Side chains at the interface of a minibinder and a TIGR00454 family protein

The binder covers an exposed strand edge on a TIGR00454 family protein from Archaeoglobi, together with the neighbouring helix and the loop that joins them. This surface mixes open backbone groups with hydrophobic and charged side chains.

Target sequence: MISLLMCGGRGTRLGRGEKPLFEVCGMRLIDHSINALKRCRLIGVTSPFTPRTEEYLIERGYEVYRAKGIGFIEDYRECIISLSLKGPLLIVSADLVYLRDGIIDEILEFYSRCGRKSLKVVKDGEPVGINIVVAEIEGEQDEESYIVNEVINVNTPEDAERAEKLWISMKKG

Starting minibinder, 65 residues: MAKRKRRLIRAAPVLVGDLESVREIVRRLAEKYPARDIEIIVRREEDDDGIGYKLLVSRFEDESQ

A model of the two together, with the target as the first chain:
Amino acid sequence: MISLLMCGGRGTRLGRGEKPLFEVCGMRLIDHSINALKRCRLIGVTSPFTPRTEEYLIERGYEVYRAKGIGFIEDYRECIISLSLKGPLLIVSADLVYLRDGIIDEILEFYSRCGRKSLKVVKDGEPVGINIVVAEIEGEQDEESYIVNEVINVNTPEDAERAEKLWISMKKG
Amino acid sequence: MAKRKRRLIRAAPVLVGDLESVREIVRRLAEKYPARDIEIIVRREEDDDGIGYKLLVSRFEDESQ
């Protein structure tokens, strides 16, 4: 499946740098998602707000689409149209820490069996920034929800500290 | 200036919609890498939606003997 890794946000709450390059749990935030998406064809969706993240992806040989940076939904729709993408697409935020291996594989397996066209991943009733959408469908969504508790959105220093604690307890023992 | 054999490390396709973005990307990469370590091919593409640019960025390193 093609995965759009959304790296174009301003990300100002973690300081002056670009959020995808902020280090947490021993690696850059973007690398947590890159590792999780290793079985997908990854396209990095960047913006004028994330030129250093864009350079990082280029240096590592990833396909990049530079969007206008209007918004999360607007940017992945721009990418779909410009690249003429078809079928189901995995849309993933670049601000996630994954506390165990295989989460993306489980999501894709559930999607293959659930019979719905789109999927929204939620934690505690809130979207986490992992979605499956069908590129050709605009507007109304035939959507299913899938619960994952082992991801952490990192938007603030407090989020990063919580991720560090949970990472040590779950990965290192 | 030895004619050392170069090895392609990575190639990355980059799509952008405007020339200023092309200028910025090329400037940043040219400032970071010596000319022998990077190749940037820019293709201007025009269709019904307007003018776009596709960059193919290839990075190289010297091959060990």
């Amino acid at each position: 499946m093609i995965s759009l890794l959304m790296c174009g946000g301003r990300g100002t709450r973690l300081g002056r740098g670009e959020k995808p390059l902020f280090e947490v749990c021993g690696m850059r935030l973007i690398d947590h998602s890159i590792n999780a998406l290793k079985r997908c064809r990854l396209i990095g969706v960047t913006s004028p707000f994330t030129p250093r993240t864009e350079e990082y992806l280029i240096e590592r040989g990833y396909e990049v689409y530079r969007a206008k940076g209007i918004g999360f939904i607007e940017d992945y729709r721009e990418c779909i149209i410009s690249l003429s993408l078809k079928g189901p697409l995995l849309i993933v935020s670049a601000d996630l820490v994954y506390l165990r291996d295989g989460i993306i594989d489980e999501i894709l397996e559930f999607y293959s069996r659930c019979g719905r066209k789109s999927l929204k991943v939620v934690k505690d009733g809130e979207p986490v920034g992992i979605n499956i959408v069908v590129a050709e469908i605009e507007g109304e969504q035939d959507e299913e929800s899938y619960i994952v508790n082992e991801v952490i959105n990192v938007n603030t220093p407090e989020d990063a500290e919580r991720a560090e604690k949970l990472w040590i307890s779950m990965k290192k023992g | 200036m030895a004619k050392r054999k170069r090895r392609l490390i990575r190639a990355a396709p980059v799509l952008v919609g405007d020339l200023e973005s092309v200028r910025e990307i090329v400037r940043r990469l040219a400032e970071k890498y010596p000319a022998r370590d990077i190749e940037i091919i820019v293709r201007r593409e025009e269709d019904d939606d307007g003018i776009g640019y596709k960059l193919l960025v290839s990075r190289f390193e010297d091959e060990s003997q």

At the start, the binder's first strand pairs with target V64 and R66, while its first helix and third strand meet the target helix that carries E55, I58 and E59. All structures and binding outcomes here are computed, not measured. Each design is compared with its parent, the best design up to that point.

Problem: Binder D48 lies in a loop and makes no lasting contact with the target. What does D48P do?

Solution: The design comes out ahead in the prediction and becomes the parent. P48 has no steady partner either, so contacts do not explain the gain, although proline may help by stiffening the loop.

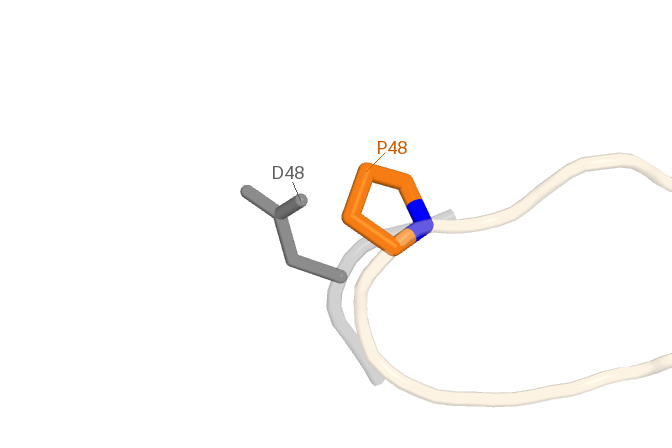
D48P is shown with the old side chain in gray and the new in orange; target residues, blue in the close-ups, are too distant to be drawn here. Here and below, any dashes link polar atoms that lie close in one sampled model; only those that persist from model to model count as bonds in the text.

Problem: On the binder's first strand, R10 rests against target R60 and G61. How does R10Y fare?

Solution: This design is expected to be a weaker binder and is set aside. Its position on the target is uncertain, leaving the cause open, but a rigid ring may fit this site poorly.

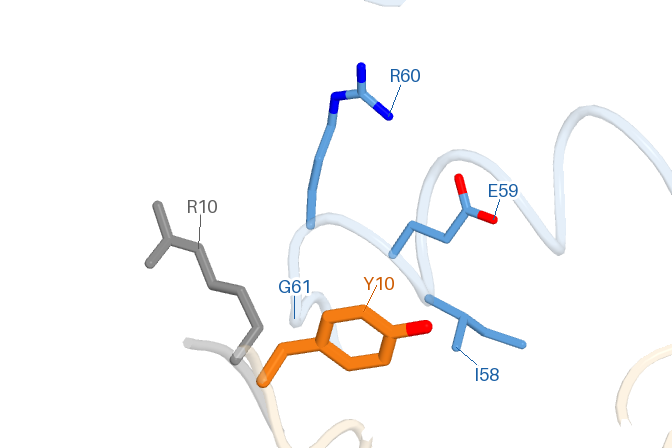
Binder R10Y is shown with target I58, E59, R60 and G61.

Problem: R59, on the binder's third strand, lies against target E59 and hydrogen bonds to its backbone. What follows from R59A?

Solution: The substitution is predicted to diminish binding sharply, and R59 stays. No reliable complex emerges. Alanine gives up both length and positive charge, either of which may matter beside an acidic residue.

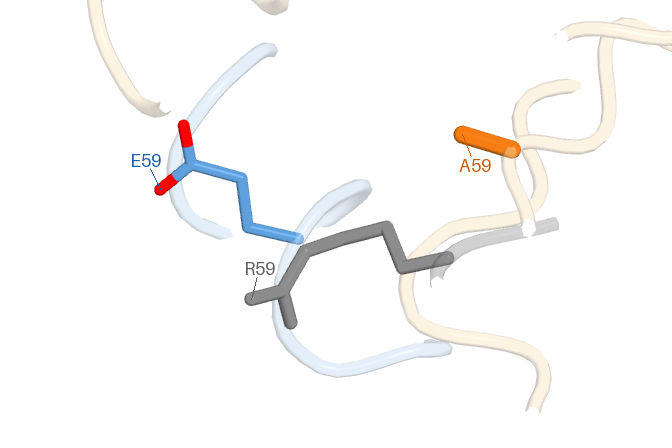
Binder R59A, laid onto the parent's pose, appears with target E59.

Problem: In the binder's first strand, A12 touches target I58 and G61, while L15 pairs with the backbone of target V64 and R66 and touches Y65 and L83. What happens with A12M and L15F together?

Solution: The pair comes out far behind in the prediction and is dropped, with no dependable placement on the target. Larger side chains could crowd the paired strands, but neither substitution can be blamed individually.

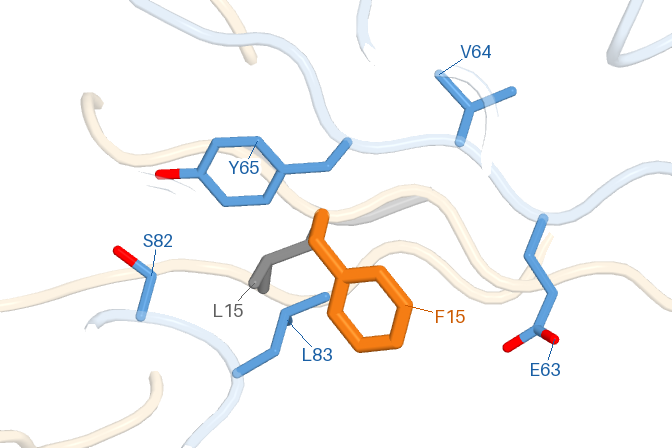
Binder L15F is shown among target E63, V64, Y65, S82 and L83.

Problem: Binder V14, on the first strand, nestles against target I58 and V64. What is the effect of V14L?

Solution: It is predicted to be strongly deleterious, so valine is retained. The binding arrangement becomes uncertain. Since leucine is also hydrophobic, the likely issue is shape: valine is smaller, and its branch near the backbone suits a strand.

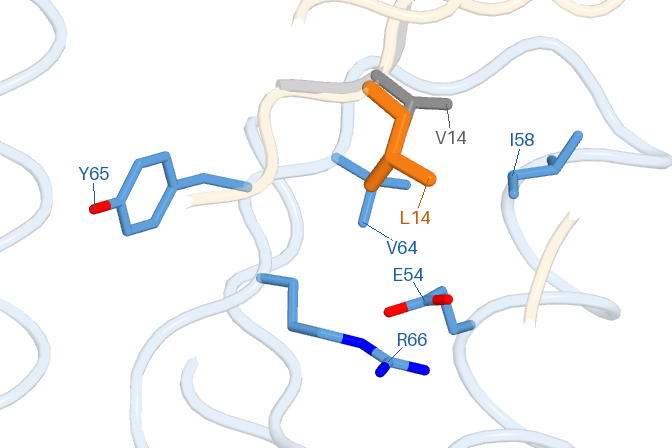
Binder V14L is shown with target E54, I58, V64, Y65 and R66.

Problem: R28, in the binder's first helix, touches target P51 and sits near the like charge of target R52. How does R28V compare?

Solution: The design is expected to be a much weaker binder, and the parent stands. It cannot be placed with confidence. Any relief from charge repulsion seems outweighed, perhaps because valine has little reach and is poorly suited to helices.

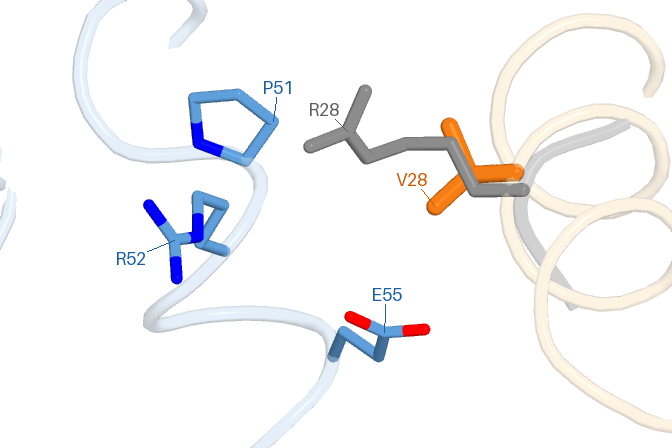
Binder R28V appears beside target P51, R52 and E55.

Problem: R10D reverses the charge of the binder's first-strand residue that lies against target R60 and G61. Which way does the prediction move?

Solution: The design comes out behind and is not kept. D10 still touches both residues, and binder K32 gains a salt bridge to target E55, so the contacts do not account for the loss. Taken with R10Y, the result suggests that arginine's long, flexible, positive side chain suits this spot.

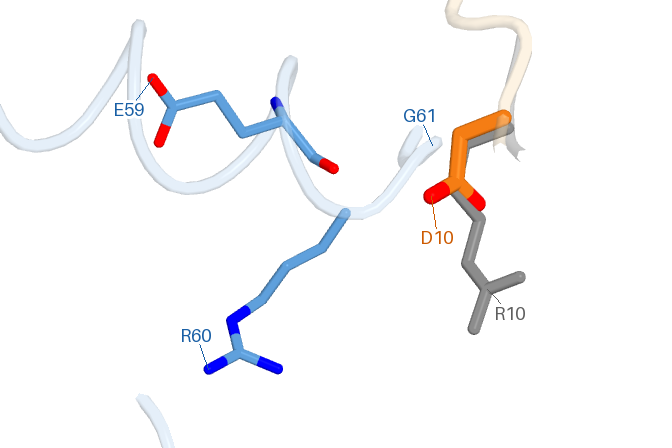
Binder R10D is shown with target E59, R60 and G61.

Problem: The binder's helix still presents R28 to target P51, close to target R52. What does R28W do?

Solution: A large loss of binding is predicted, and the parent is unchanged. There is no trustworthy arrangement to inspect. The bulky ring may fail to find a seat in this parent's interface.

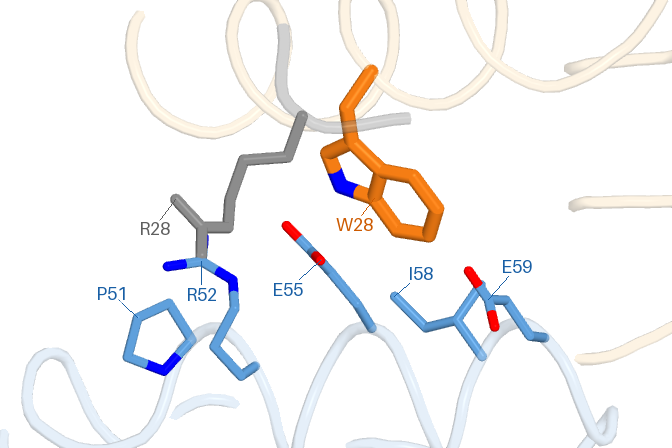
Binder R28W is shown with target P51, R52, E55, I58 and E59.

Problem: Binder D47, in the loop next to P48, has no regular partner on the target. How does D47T fare?

Solution: The substitution is predicted to be beneficial and is carried forward. T47 only grazes target S82, but binder D49 gains a hydrogen bond to that serine. The benefit may therefore be indirect, arising from how the loop sits.

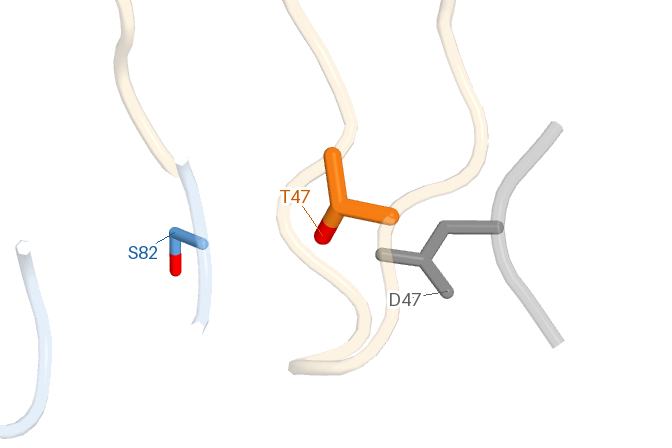
Binder D47T appears with target S82, with the old binder laid onto the new pose.

Problem: In the same binder loop, D49 leans on target I81 and hydrogen bonds to target S82. What follows from D49N?

Solution: It is predicted to boost binding greatly, giving a new parent. N49 keeps both contacts and adds a hydrogen bond to the backbone of target E78. An amide can donate to a backbone carbonyl, whereas a charged aspartate cannot, which probably explains the gain. Removing negative charge near a glutamate may also help.

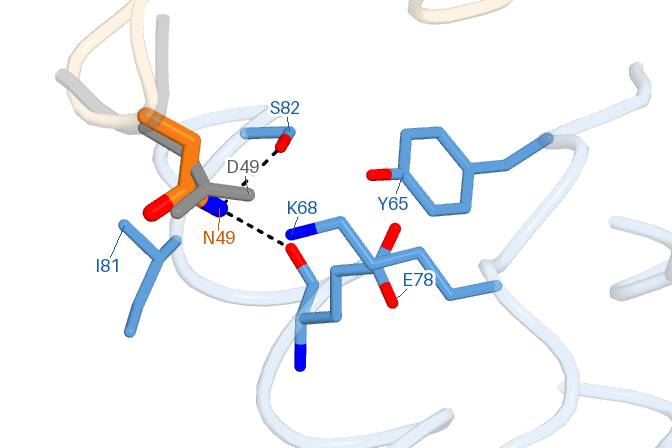
Binder D49N is shown with target Y65, K68, E78, I81 and S82.

Problem: Neither A2, in a loop at the binder's N terminus, nor F60, on its third strand, steadily touches the target. What do A2S and F60Y do together?

Solution: The design comes out far behind in the prediction, and both substitutions are discarded. Neither new residue engages the target, so contacts offer no explanation. An effect on the binder's own fold is possible, but cannot be assigned to either change.

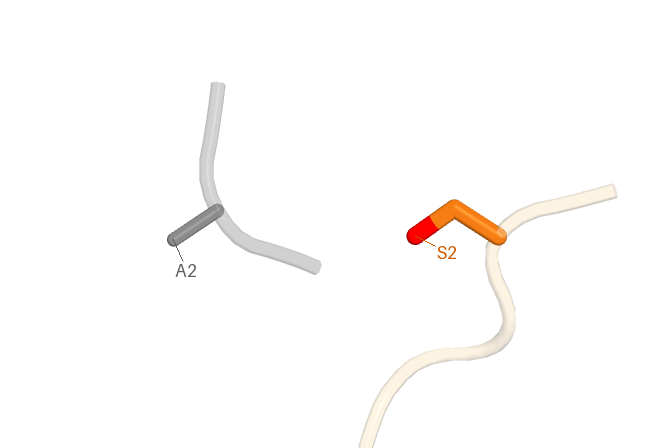
Binder A2S is shown with the old binder laid onto the new pose and no target residue near enough to draw.

Problem: Binder L15 pairs with the target strand and now touches target Y65, S82 and L83. What is the effect of L15E?

Solution: The substitution is predicted to be deleterious, and leucine stays. E15 preserves the backbone bonds to target V64 and R66 and still meets Y65 and L83, but loses S82. Placing a charge against this largely hydrophobic patch probably carries a cost.

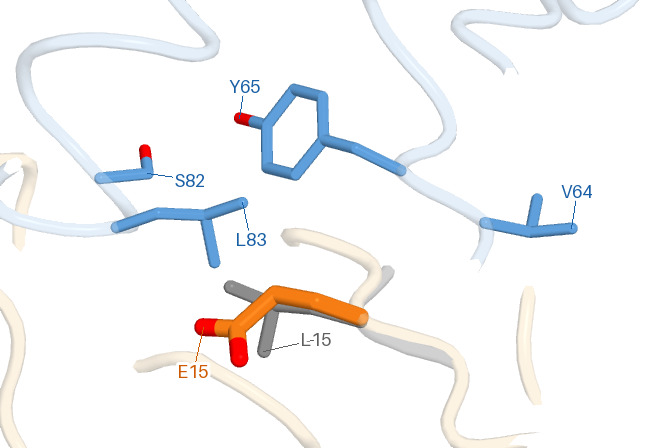
Binder L15E appears with target V64, Y65, S82 and L83.

Problem: The binder's helical R28 now forms a salt bridge with target E55 near R52, and its loop residue N49 engages target E78, I81 and S82. How does R28E with N49L fare?

Solution: This design is expected to be a far weaker binder and is dropped. No convincing complex forms. E28 could repel target E55, and leucine cannot make asparagine's side-chain hydrogen bonds, but their shares of the loss are unknown.

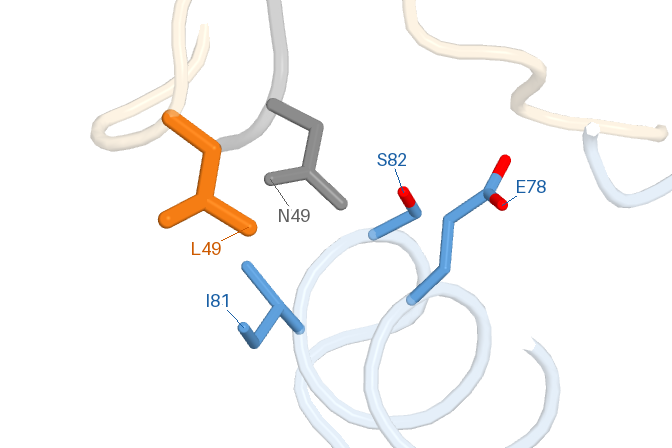
Binder N49L is shown with target E78, I81 and S82.

Problem: On the binder's first strand, L15 touches target Y65, S82 and L83, while R28 in its helix pairs with target E55. What happens with L15W and R28W together?

Solution: The pair comes out ahead in the prediction, and both join the parent. W15 keeps the backbone pairing and lies against target E63, Y65 and L83, while W28 spreads over target E55, I58 and E59. Binder A12 shifts from target I58 to Y62 and E63, and binder S21 and I25 lose their packing against target R66 and E54, respectively.

The broad rings plausibly repay those losses by covering more surface. R28W alone fares badly in an earlier parent, so its effect seems to depend on context, perhaps on W15 or the altered loop. Neither tryptophan can take sole credit.

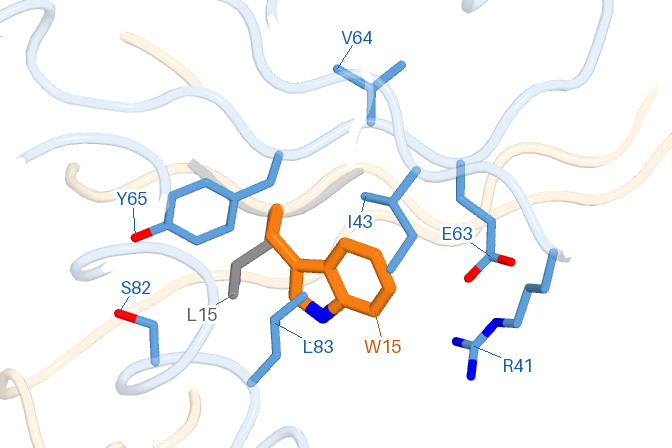
Binder L15W is shown among target R41, I43, E63, V64, Y65, S82 and L83.

Problem: E24, in the binder's first helix, forms a salt bridge with target R66. What does E24K do?

Solution: The reversal is predicted to be neutral, and the parent keeps E24. K24 finds no steady partner, and binder R10 loses its hydrogen bond and packing with target R60. The salt bridge appears dispensable here, perhaps because exposed charges are already well solvated.

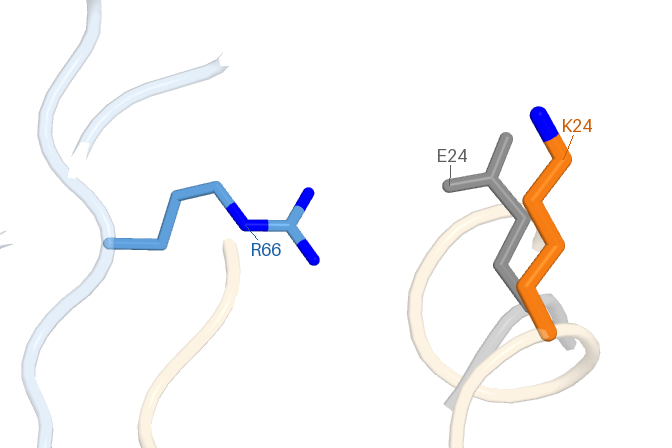
Binder E24K appears beside target R66.

Problem: Binder S21, in the same helix, hydrogen bonds to target R66. How does S21A compare?

Solution: The design comes out about level in the prediction and is not adopted. A21 merely brushes target R66. The lost bond probably adds little while other binder residues hold that arginine.

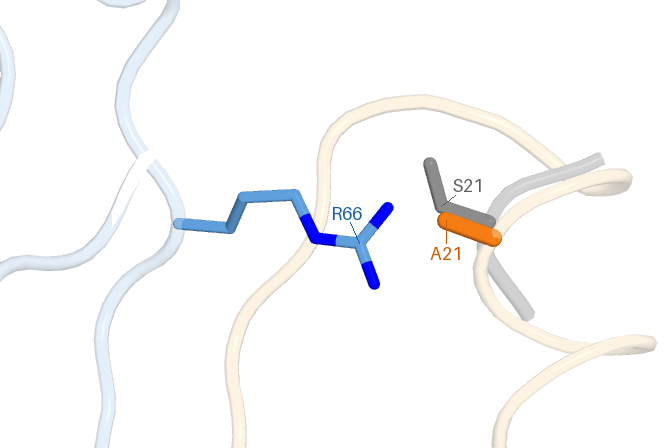
Binder S21A is shown with target R66.

Problem: V14, on the binder's first strand, still sits against target I58 and V64. What follows from V14E?

Solution: It is predicted to diminish binding severely, so V14 remains. The binder has no well-defined placement. Burying a carboxylate against hydrophobic residues is likely costly, and together with V14L this points to a site that favors a compact, nonpolar side chain.

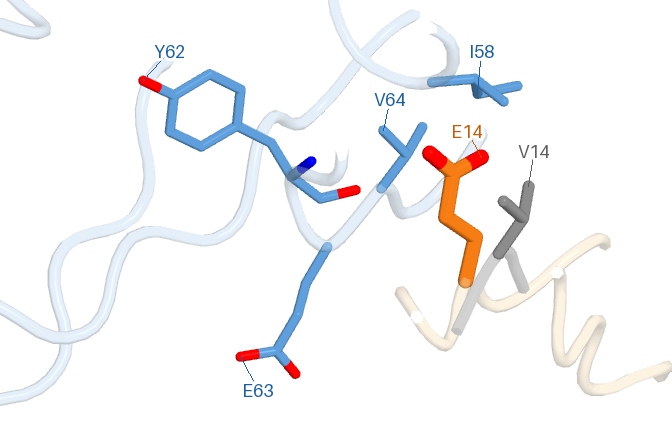
Binder V14E, laid onto the parent's pose, appears with target I58, Y62, E63 and V64.

Problem: Binder W15 covers target E63, Y65 and L83 from the paired strand, and binder E24 reaches target R66 from the helix. How does W15E with E24D fare?

Solution: The combination is predicted to be highly deleterious and is rejected, with no reliable bound arrangement. The results for L15E and E24K make loss of the tryptophan the likelier cause, although this design does not separate the substitutions.

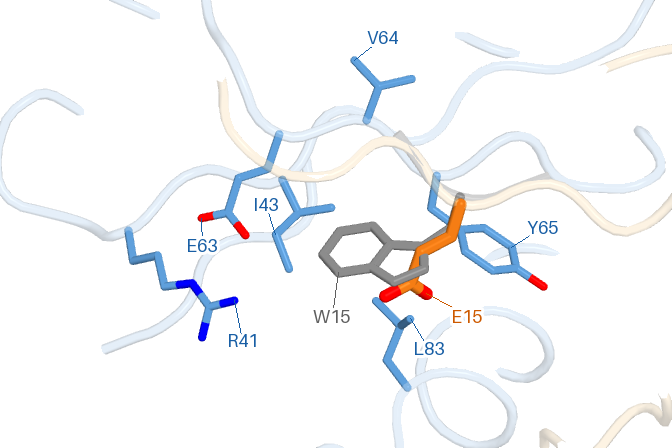
Binder W15E, laid onto the parent's pose, appears with target R41, I43, E63, V64, Y65 and L83.

Problem: R59, on the binder's third strand, hydrogen bonds to the backbone of target E59. What is the effect of R59K?

Solution: Predicted binding is essentially unchanged, and the parent stays. K59 makes no lasting contact, while binder R10 moves its hydrogen bond from the backbone of target R60 to that of E59. Since lysine is tolerated here and alanine is not in an earlier parent, length or positive charge may matter more than R59's particular bond.

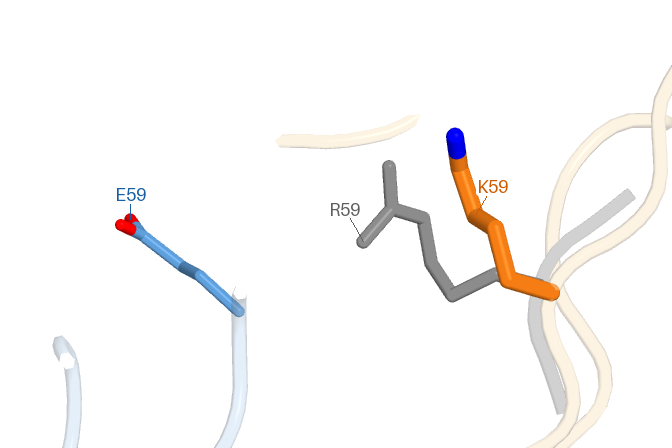
Binder R59K is shown beside target E59.

The best design overall carries L15W, R28W, D47T, D48P and D49N, and is expected to be a much stronger binder than the start. Its interface is modelled with confidence.

Final sequence: MAKRKRRLIRAAPVWVGDLESVREIVRWLAEKYPARDIEIIVRREETPNGIGYKLLVSRFEDESQ

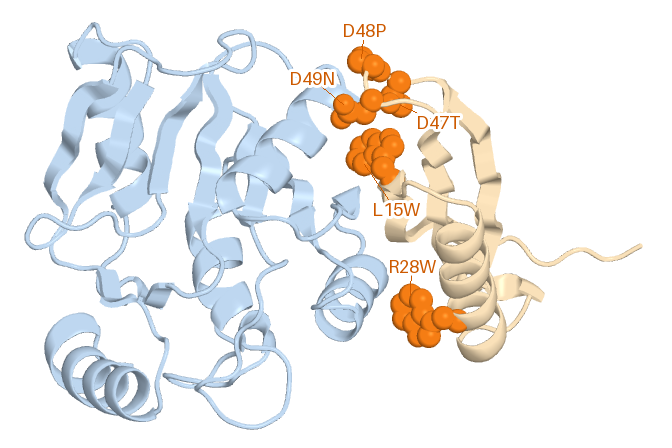
The whole final complex is shown with the target in pale blue, the binder in pale orange and the side chains that differ from the start as orange spheres.

Against this target, the predictions favor a binder strand that pairs with target V64 and R66 through the backbone at binder positions 13 and 15. Between them, a compact valine at 14 suits target I58 and V64. Tryptophans at binder positions 15 and 28 are favored together, one over target Y65 and L83 and the other along the helix bearing I58. They are accompanied by a binder loop of T47, P48 and N49 that meets target I81 and S82, with the asparagine also bonding to the backbone of target E78. Near target E59 and R60, the preferred binder residues are arginine at 10 and a long, positive side chain at 59.

Binder positions 21 and 24 appear more forgiving. The predictions argue against a larger or charged residue at 14, glutamate at 15, tyrosine or aspartate at 10, valine at 28 and alanine at 59. They also caution against carrying W28 into a design without its accompanying substitutions, and against assuming that residues outside the interface can be changed freely.